# Mutating a minibinder against an Enterococcus DUF4279 protein

The surface this binder covers consists mostly of β-strands and adjoining loops, with aromatic side chains lying among acidic and basic ones. It belongs to a DUF4279 domain-containing protein from an unclassified Enterococcus. The binder has 63 residues in three helices. All structures and binding outcomes here come from computer prediction rather than measurement.

Target: MEKSSVVIEVKIVGDILDTKVISEYLGVTPTYQFTKGEYYQKKTMPVSKVRSFSLWSKEIGKEYTYDSSDLLDKAIKFISEKKVGLSKVAEKYDCEVTMEIVLGIEEGIVPSVVIEPNQSLILGELNITVDVDIYAYSL

Starting binder: MAEKYERKMEAVLSSPDLTPDEKHEQMEEIVEDMADDGLGSYREVKRLVDAYHAAFLAELARR

Co-folded model of the target and the binder:
């Protein structure tokens, strides 16, 4: 039986970031990363291209659910435990930190997203943007 | 925003064969490609793509 999904990621984006330093400060291996100046080539590309910016991303988790609260709690716990490291990253680099919530919609049933005051306070103190993206097979 | 990226986004978002996860991954690749092609900073491009996405969903809802 297909259910709607919730994915939460933490992303750090900037112009010049050493993503290895970010991983060290957080004590976390990222799910996806690249640095400005890095060459890459997709299968459809005749020549390699150069990254114009740096990105570090960690997927916190994915759940098939109609209530995002358990995964959101896990994401806030991760952010809280990494508060010192995240502060060091923001002090060292000109970067933006985002908690991205991705909703995959089945049969038009949208999972609930509720951000509690204490969660909002933690995110605000660390200057973390919340971004909610919504995708469906069809409407 | 370049017309080629609008066509790519439309193809992704309207695809009946892509899962929500695949749509998300391909839309994020479009954001990265636009930034790498110099259309703006990552943040600027992400906001443009998010606006396109929201408009696309609103148009589909109107049918």
């Amino acid at each position: 039986m297909e259910k709607s999904s919730v994915v939460i990621e933490v992303k750090i984006v900037g112009d010049i970031l050493d993503t290895k330093v970010i991983s060290e400060y957080l004590g976390v291996t990222p799910t996806y990363q690249f640095t400005k100046g890095e060459y890459y080539q997709k299968k459809t590309m005749p020549v390699s291209k150069v990254r114009s910016f740096s990105l570090w991303s960690k997927e916190i988790g994915k759940e098939y659910t109609y209530d995002s609260s358990d995964l959101l709690d896990k994401a806030i716990k991760f952010i809280s435990e990494k508060k010192v490291g995240l502060s060091k990253v923001a002090e060292k680099y000109d970067c933006e930190v985002t908690m991205e919530i991705v909703l995959g919609i089945e049969e038009g049933i949208v999972p609930s997203v509720v951000i509690e005051p204490n969660q909002s306070l933690i995110l605000g103190e660390l200057n973390i943007t919340v971004d909610v993206d919504i995708y469906a097979y069809s409407l | 925003m370049a017309e080629k990226y609008e066509r790519k986004m439309e193809a992704v978002l309207s695809s009946p064969d892509l899962t929500p996860d695949e749509k998300h991954e391909q839309m994020e690749e479009i954001v990265e490609d636009m930034a790498d092609d110099g259309l703006g900073s990552y943040r600027e491009v992400k906001r443009l793509v998010d606006a396109y996405h929201a408009a696309f969903l609103a148009e589909l809802a109107r049918r």

Each variant mutates the incumbent, the best binder so far, and is compared with it.

## K23→R and A35→S

What happens when helix 2 takes K23→R and A35→S?

The predicted effect is negative. R23 still lies against target Y135, but its backbone partner for hydrogen bonding moves from target A136 to Y137. S35 keeps alanine's contacts with target S52 and F53. Binder P20 loses target Y135, though neither mutation can be singled out.

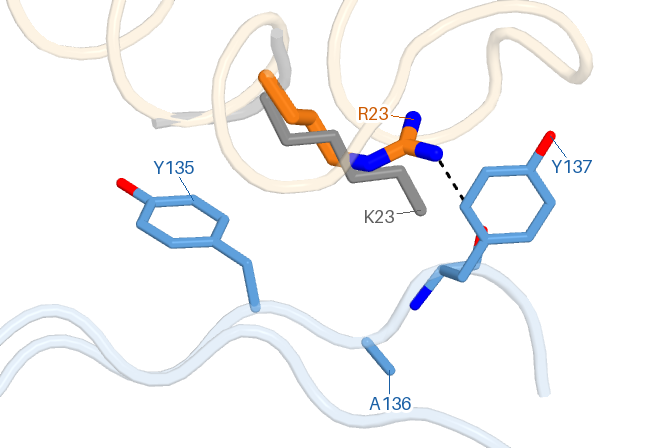
K23→R beside target Y135, A136 and Y137, with the old side chain gray, the new one orange and target residues blue. Each close-up shows one of several predicted models, with close polar atoms joined by dashes; the description keeps to bonds found in a majority of the models.

## H24→N and E28→Q

How do H24→N and E28→Q, both in helix 2, fare?

Their predicted effect is neutral, so the incumbent stays. N24 trades histidine's hydrogen bond to target E100 for one to Y135. Q28 escapes repulsion from target E100 and D133, but reduces a salt bridge with K11 to a hydrogen bond. Gains and losses may cancel.

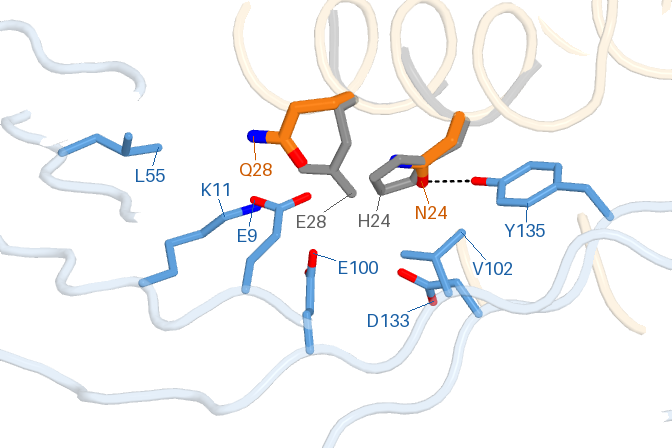
H24→N and E28→Q near target K11, E100, D133 and Y135.

## Y42→I and L60→W

What do Y42→I and L60→W do in helix 3?

They have a negative predicted effect. I42 still meets target V13 and F53, perhaps covering them less fully than a ring does. W60 keeps target L139 and adds a hydrogen bond to its backbone, while binder K46 loses its salt bridge to target E100.

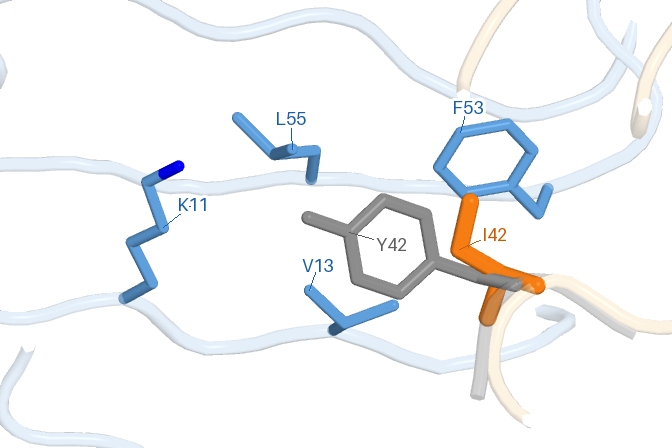
Y42→I near target V13 and F53.

## M27→Y and E32→N

What comes of M27→Y and E32→N in helix 2?

The prediction is negative. Y27 rests on target Y135, as methionine does. Short, uncharged N32 keeps target F34 and F53 but loses glutamate's hydrogen bond to Y32 and salt bridge to R51, a plausible cost. Binder K46 also parts from target E100.

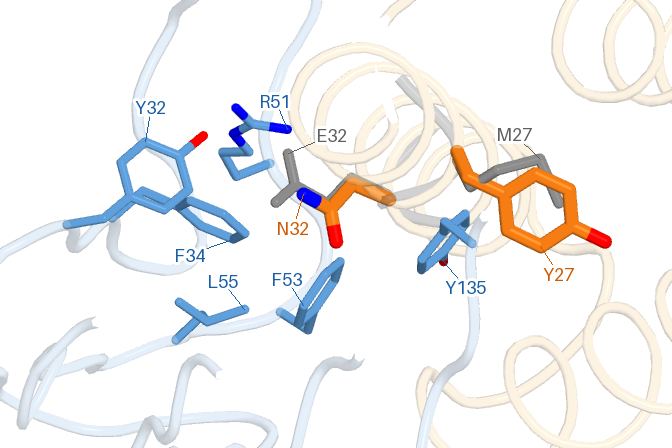
E32→N and M27→Y with target Y32, F34, R51, F53 and Y135.

## D36→F and K46→N

How does D36→F in helix 2 combine with K46→N in helix 3?

The predicted effect is strongly negative, and the binder cannot be placed reliably. In the incumbent, D36 hydrogen-bonds to target Y40 and S52 and pairs with R51, while K46 bridges to target E100, D131 and D133. Both mutations remove a complementary charge, so either could be responsible.

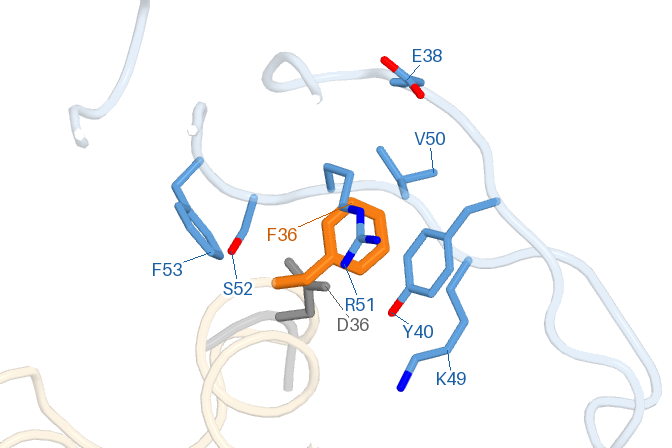
D36→F near target Y40, R51 and S52, overlaid on the incumbent's pose.

## M27→L and K46→I

What about M27→L in helix 2 with K46→I in helix 3?

This pair is strongly negative in the prediction, leaving the binding position uncertain. Leucine replaces a flexible methionine against target Y135, and isoleucine offers no charge to target E100, D131 and D133. Both variants lacking K46 fare similarly, which implicates the lysine without isolating it.

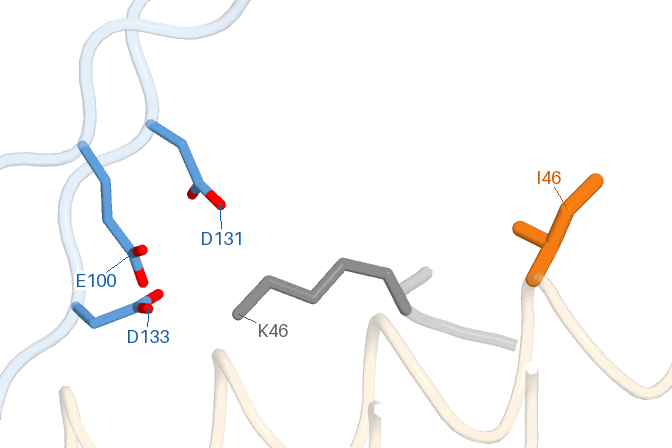
K46→I near target E100, D131 and D133, overlaid on the incumbent's pose.

## D21→L and R43→K

What follows from D21→L in helix 2 and R43→K in helix 3?

The predicted effect is positive, and both mutations enter the incumbent. L21 gives up a salt bridge with target K62 for nonpolar contact with S5, V7 and K62. K43 preserves arginine's salt bridge with target E96. Added burial at position 21 is the likelier explanation, though the two are only tested together.

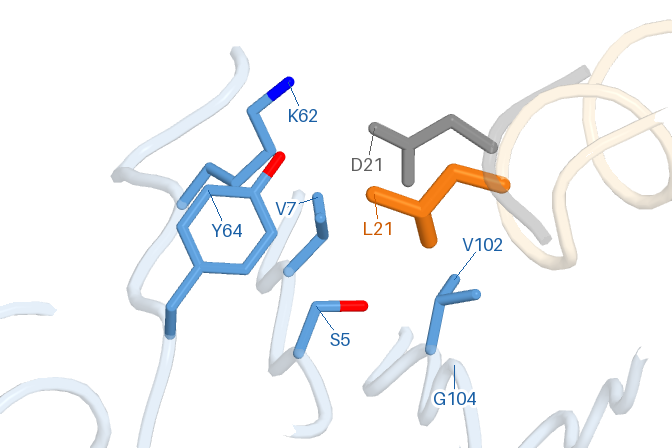
D21→L beside target S5, V7 and K62.

## H24→S and A35→Q

How does helix 2 respond to H24→S and A35→Q?

A large negative effect is predicted. Small S24 keeps target Y135 but no longer reaches V102, while Q35 retains target S52 and F53. The binder shifts, breaking the salt bridge between its K43 and target E96. A gap at 24 or extra length at 35 might cause this.

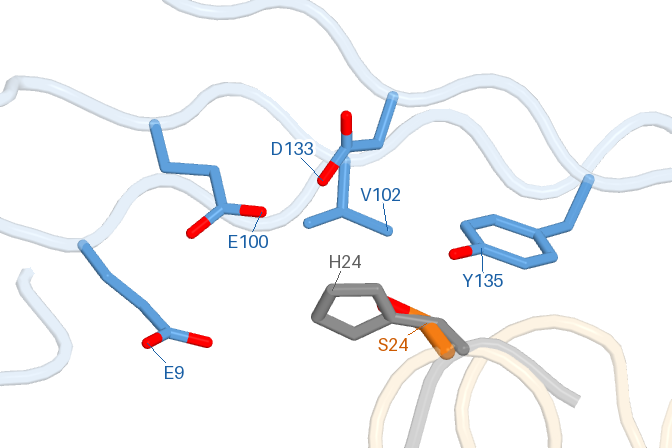
H24→S near target V102 and Y135.

## H24→Q and L57→P

What happens with H24→Q in helix 2 and L57→P in helix 3?

The predicted effect is sharply negative. Q24 maintains histidine's contacts with target V102 and Y135, but binder positions 57 and 60 both lose target L139. Proline lacks the amide hydrogen that a helix needs, so distortion of helix 3 is a reasonable suspicion.

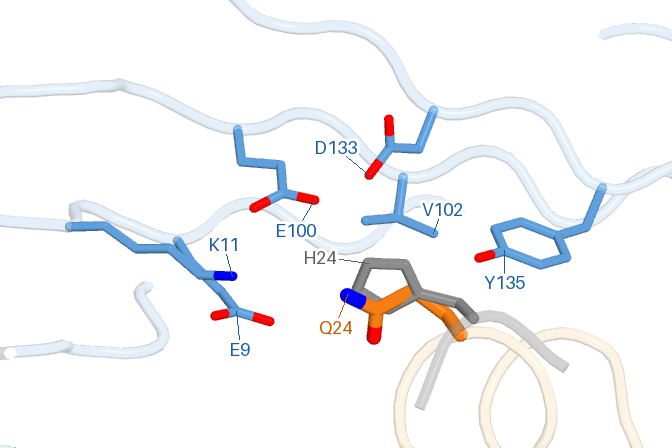
H24→Q near target V102 and Y135.

## L13→W and T19→I

How do L13→W in helix 1 and T19→I in the following loop fare?

Together they give a negative predicted effect. Leucine sits against target Y135 and threonine against Y137, whereas W13 only grazes Y135 and S138, and I19 only brushes Y137. The larger side chains seem to fit less closely.

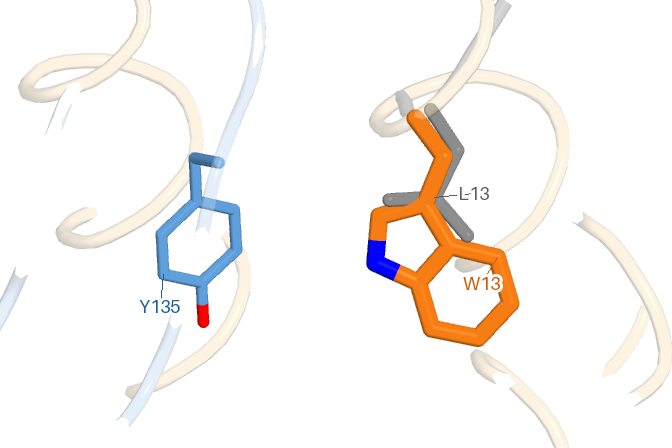
L13→W beside target Y135.

## H24→N and H53→N

What does H24→N in helix 2 do alongside H53→N in helix 3?

Here the predicted effect is positive, and both are carried forward. N24 keeps target V102 and Y135. N53 stays against target Y135 and adds a hydrogen bond to the I134 backbone, which histidine makes in the starting binder but not in the incumbent. Binder S14 and L60 gain target S138, and L57 reaches I134. The compact amides may let the helices settle closer.

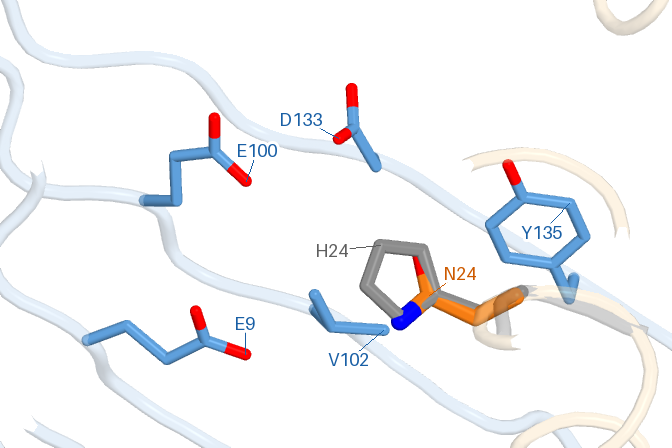
H24→N near target V102 and Y135.

## P20→F and D33→E

What results from P20→F and D33→E in helix 2?

The predicted effect is about nil, and the incumbent stands. F20 keeps proline's contacts with target G104 and Y135 through Y137, and extends to I105 and E106. E33 retains a salt bridge to target K42 but loses aspartate's hydrogen bond to Y40, possibly offsetting the wider coverage.

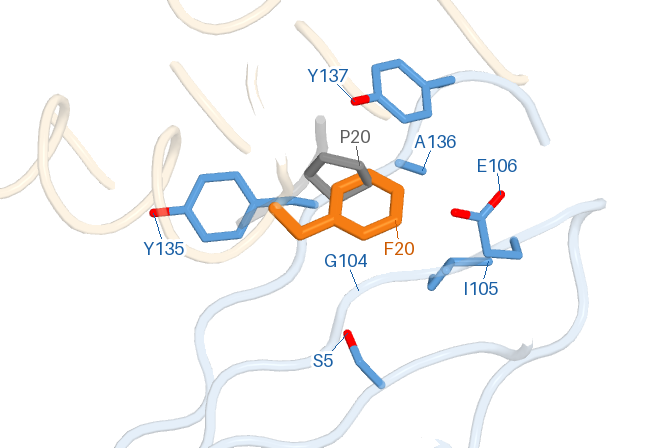
P20→F among target G104, I105, E106 and Y137.

## T19→S and P20→F

And if T19→S, in the loop before helix 2, accompanies P20→F?

The prediction turns strongly negative. F20 again reaches target I105 and E106, but S19 lacks threonine's contact with Y137. Binder K23 loses its hydrogen bond to target A136, and M27 leaves Y135. Since F20 is tolerated with E33, suspicion falls on serine, whose missing methyl group may loosen the loop.

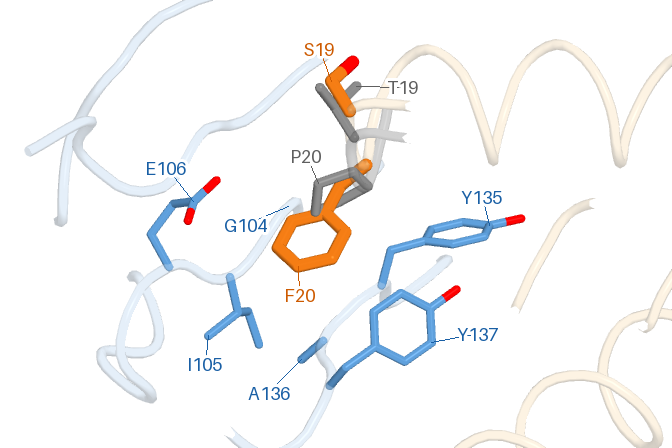
P20→F and T19→S near target G104, I105, E106 and Y137.

## P20→F and A35→V

How does P20→F fare with A35→V, further along helix 2?

A positive effect is predicted, making this the incumbent. F20 again adds target I105 and E106, and binder L18 gains a backbone hydrogen bond to target Y137 as T19 leaves it. V35 keeps alanine's backbone hydrogen bond to target S52 and may cover F53 more fully. The three F20 variants have different outcomes, so the ring alone cannot take the credit.

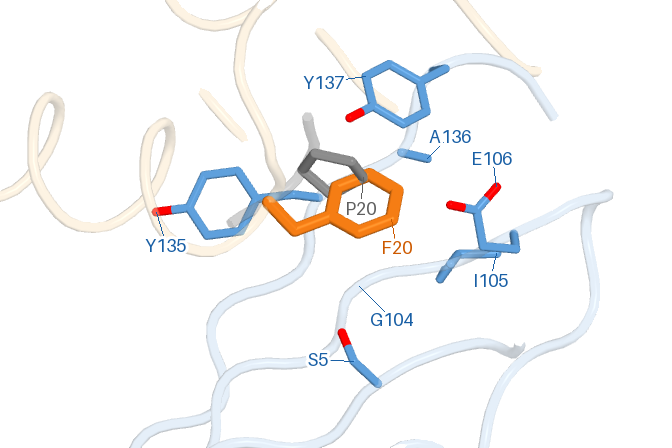
P20→F beside target I105, E106, Y135 and Y137.

## E28→D and L57→E

What do E28→D in helix 2 and L57→E in helix 3 bring?

Their predicted effect is heavily negative. D28 keeps the salt bridge to target K11 but now lies near acidic E9 and D133 as well as E100. E57 abandons leucine's contacts with target I134 and L139, hydrogen-bonding instead to the A136 and Y137 backbone. Repulsion and lost hydrophobic contact could both contribute.

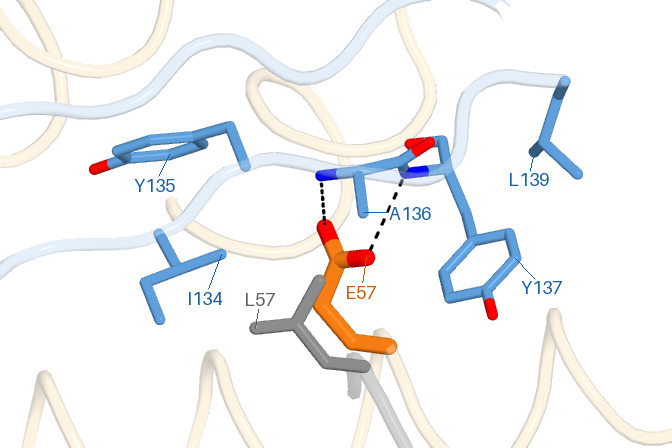
L57→E among target I134, A136, Y137 and L139.

## K23→F and V35→F

What happens when helix 2 takes K23→F and V35→F?

The predicted effect is very negative, with no dependable placement of the binder. In the incumbent, K23 lies along target Y135 and Y137, and V35 meets target S52 and F53. A rigid ring may be too bulky at either site, but no reliable contacts are available to show it.

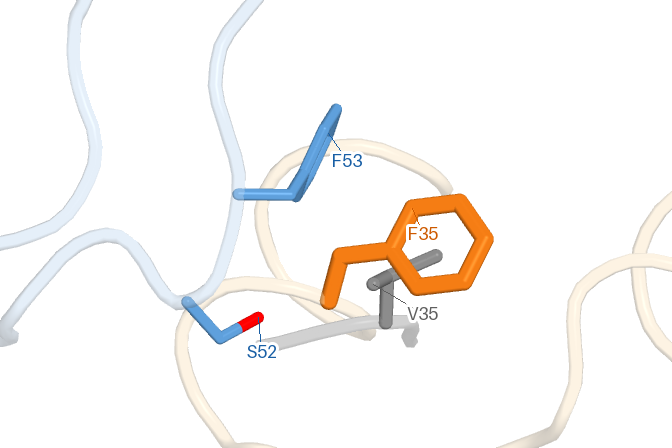
V35→F near target S52 and F53, overlaid on the incumbent's pose.

## The resulting binder

The best design carries P20→F, D21→L, H24→N, A35→V, R43→K and H53→N. Its predicted effect relative to the start is strongly positive, and its interface is modelled with confidence.

Final binder: MAEKYERKMEAVLSSPDLTFLEKNEQMEEIVEDMVDDGLGSYKEVKRLVDAYNAAFLAELARR

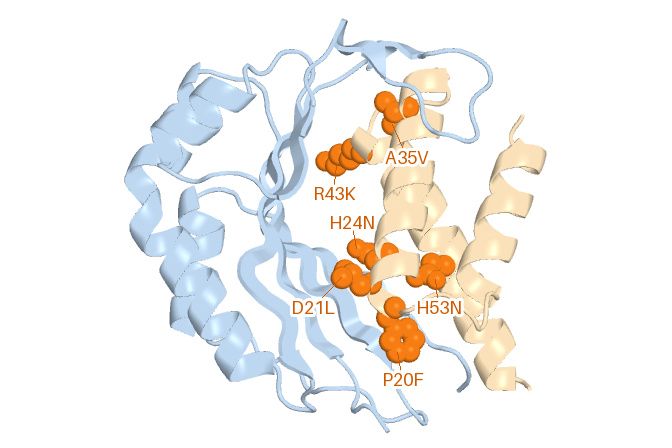
The whole final complex, with the target pale blue, the binder pale orange and mutated side chains as orange spheres.

## What this target wants

The predictions favor close coverage of target Y135 and its neighbors by binder L13, F20, K23, N24 and M27. They also favor a compact amide at binder 53 to bond with the target I134 backbone, leucine at 57 against I134 and L139, and leucine at 21. Around target F53, the preferred binder residues are a modest hydrophobe at 35 and tyrosine at 42.

Charge matching appears to carry much of the rest. Binder E28, E32, D33, D36 and D37 face target K11, K42, K49 and R51, while binder K46 meets the target's acidic D131 and D133.

Because mutations come in pairs, the cautions are inferences. The predictions argue against removing charge at binder 32, 36 or 46, and against serine at 19 or 24. They also disfavor large rings at 13, 23 or 35, proline or glutamate at 57, and drawing an acid at 28 closer to the target's own acids.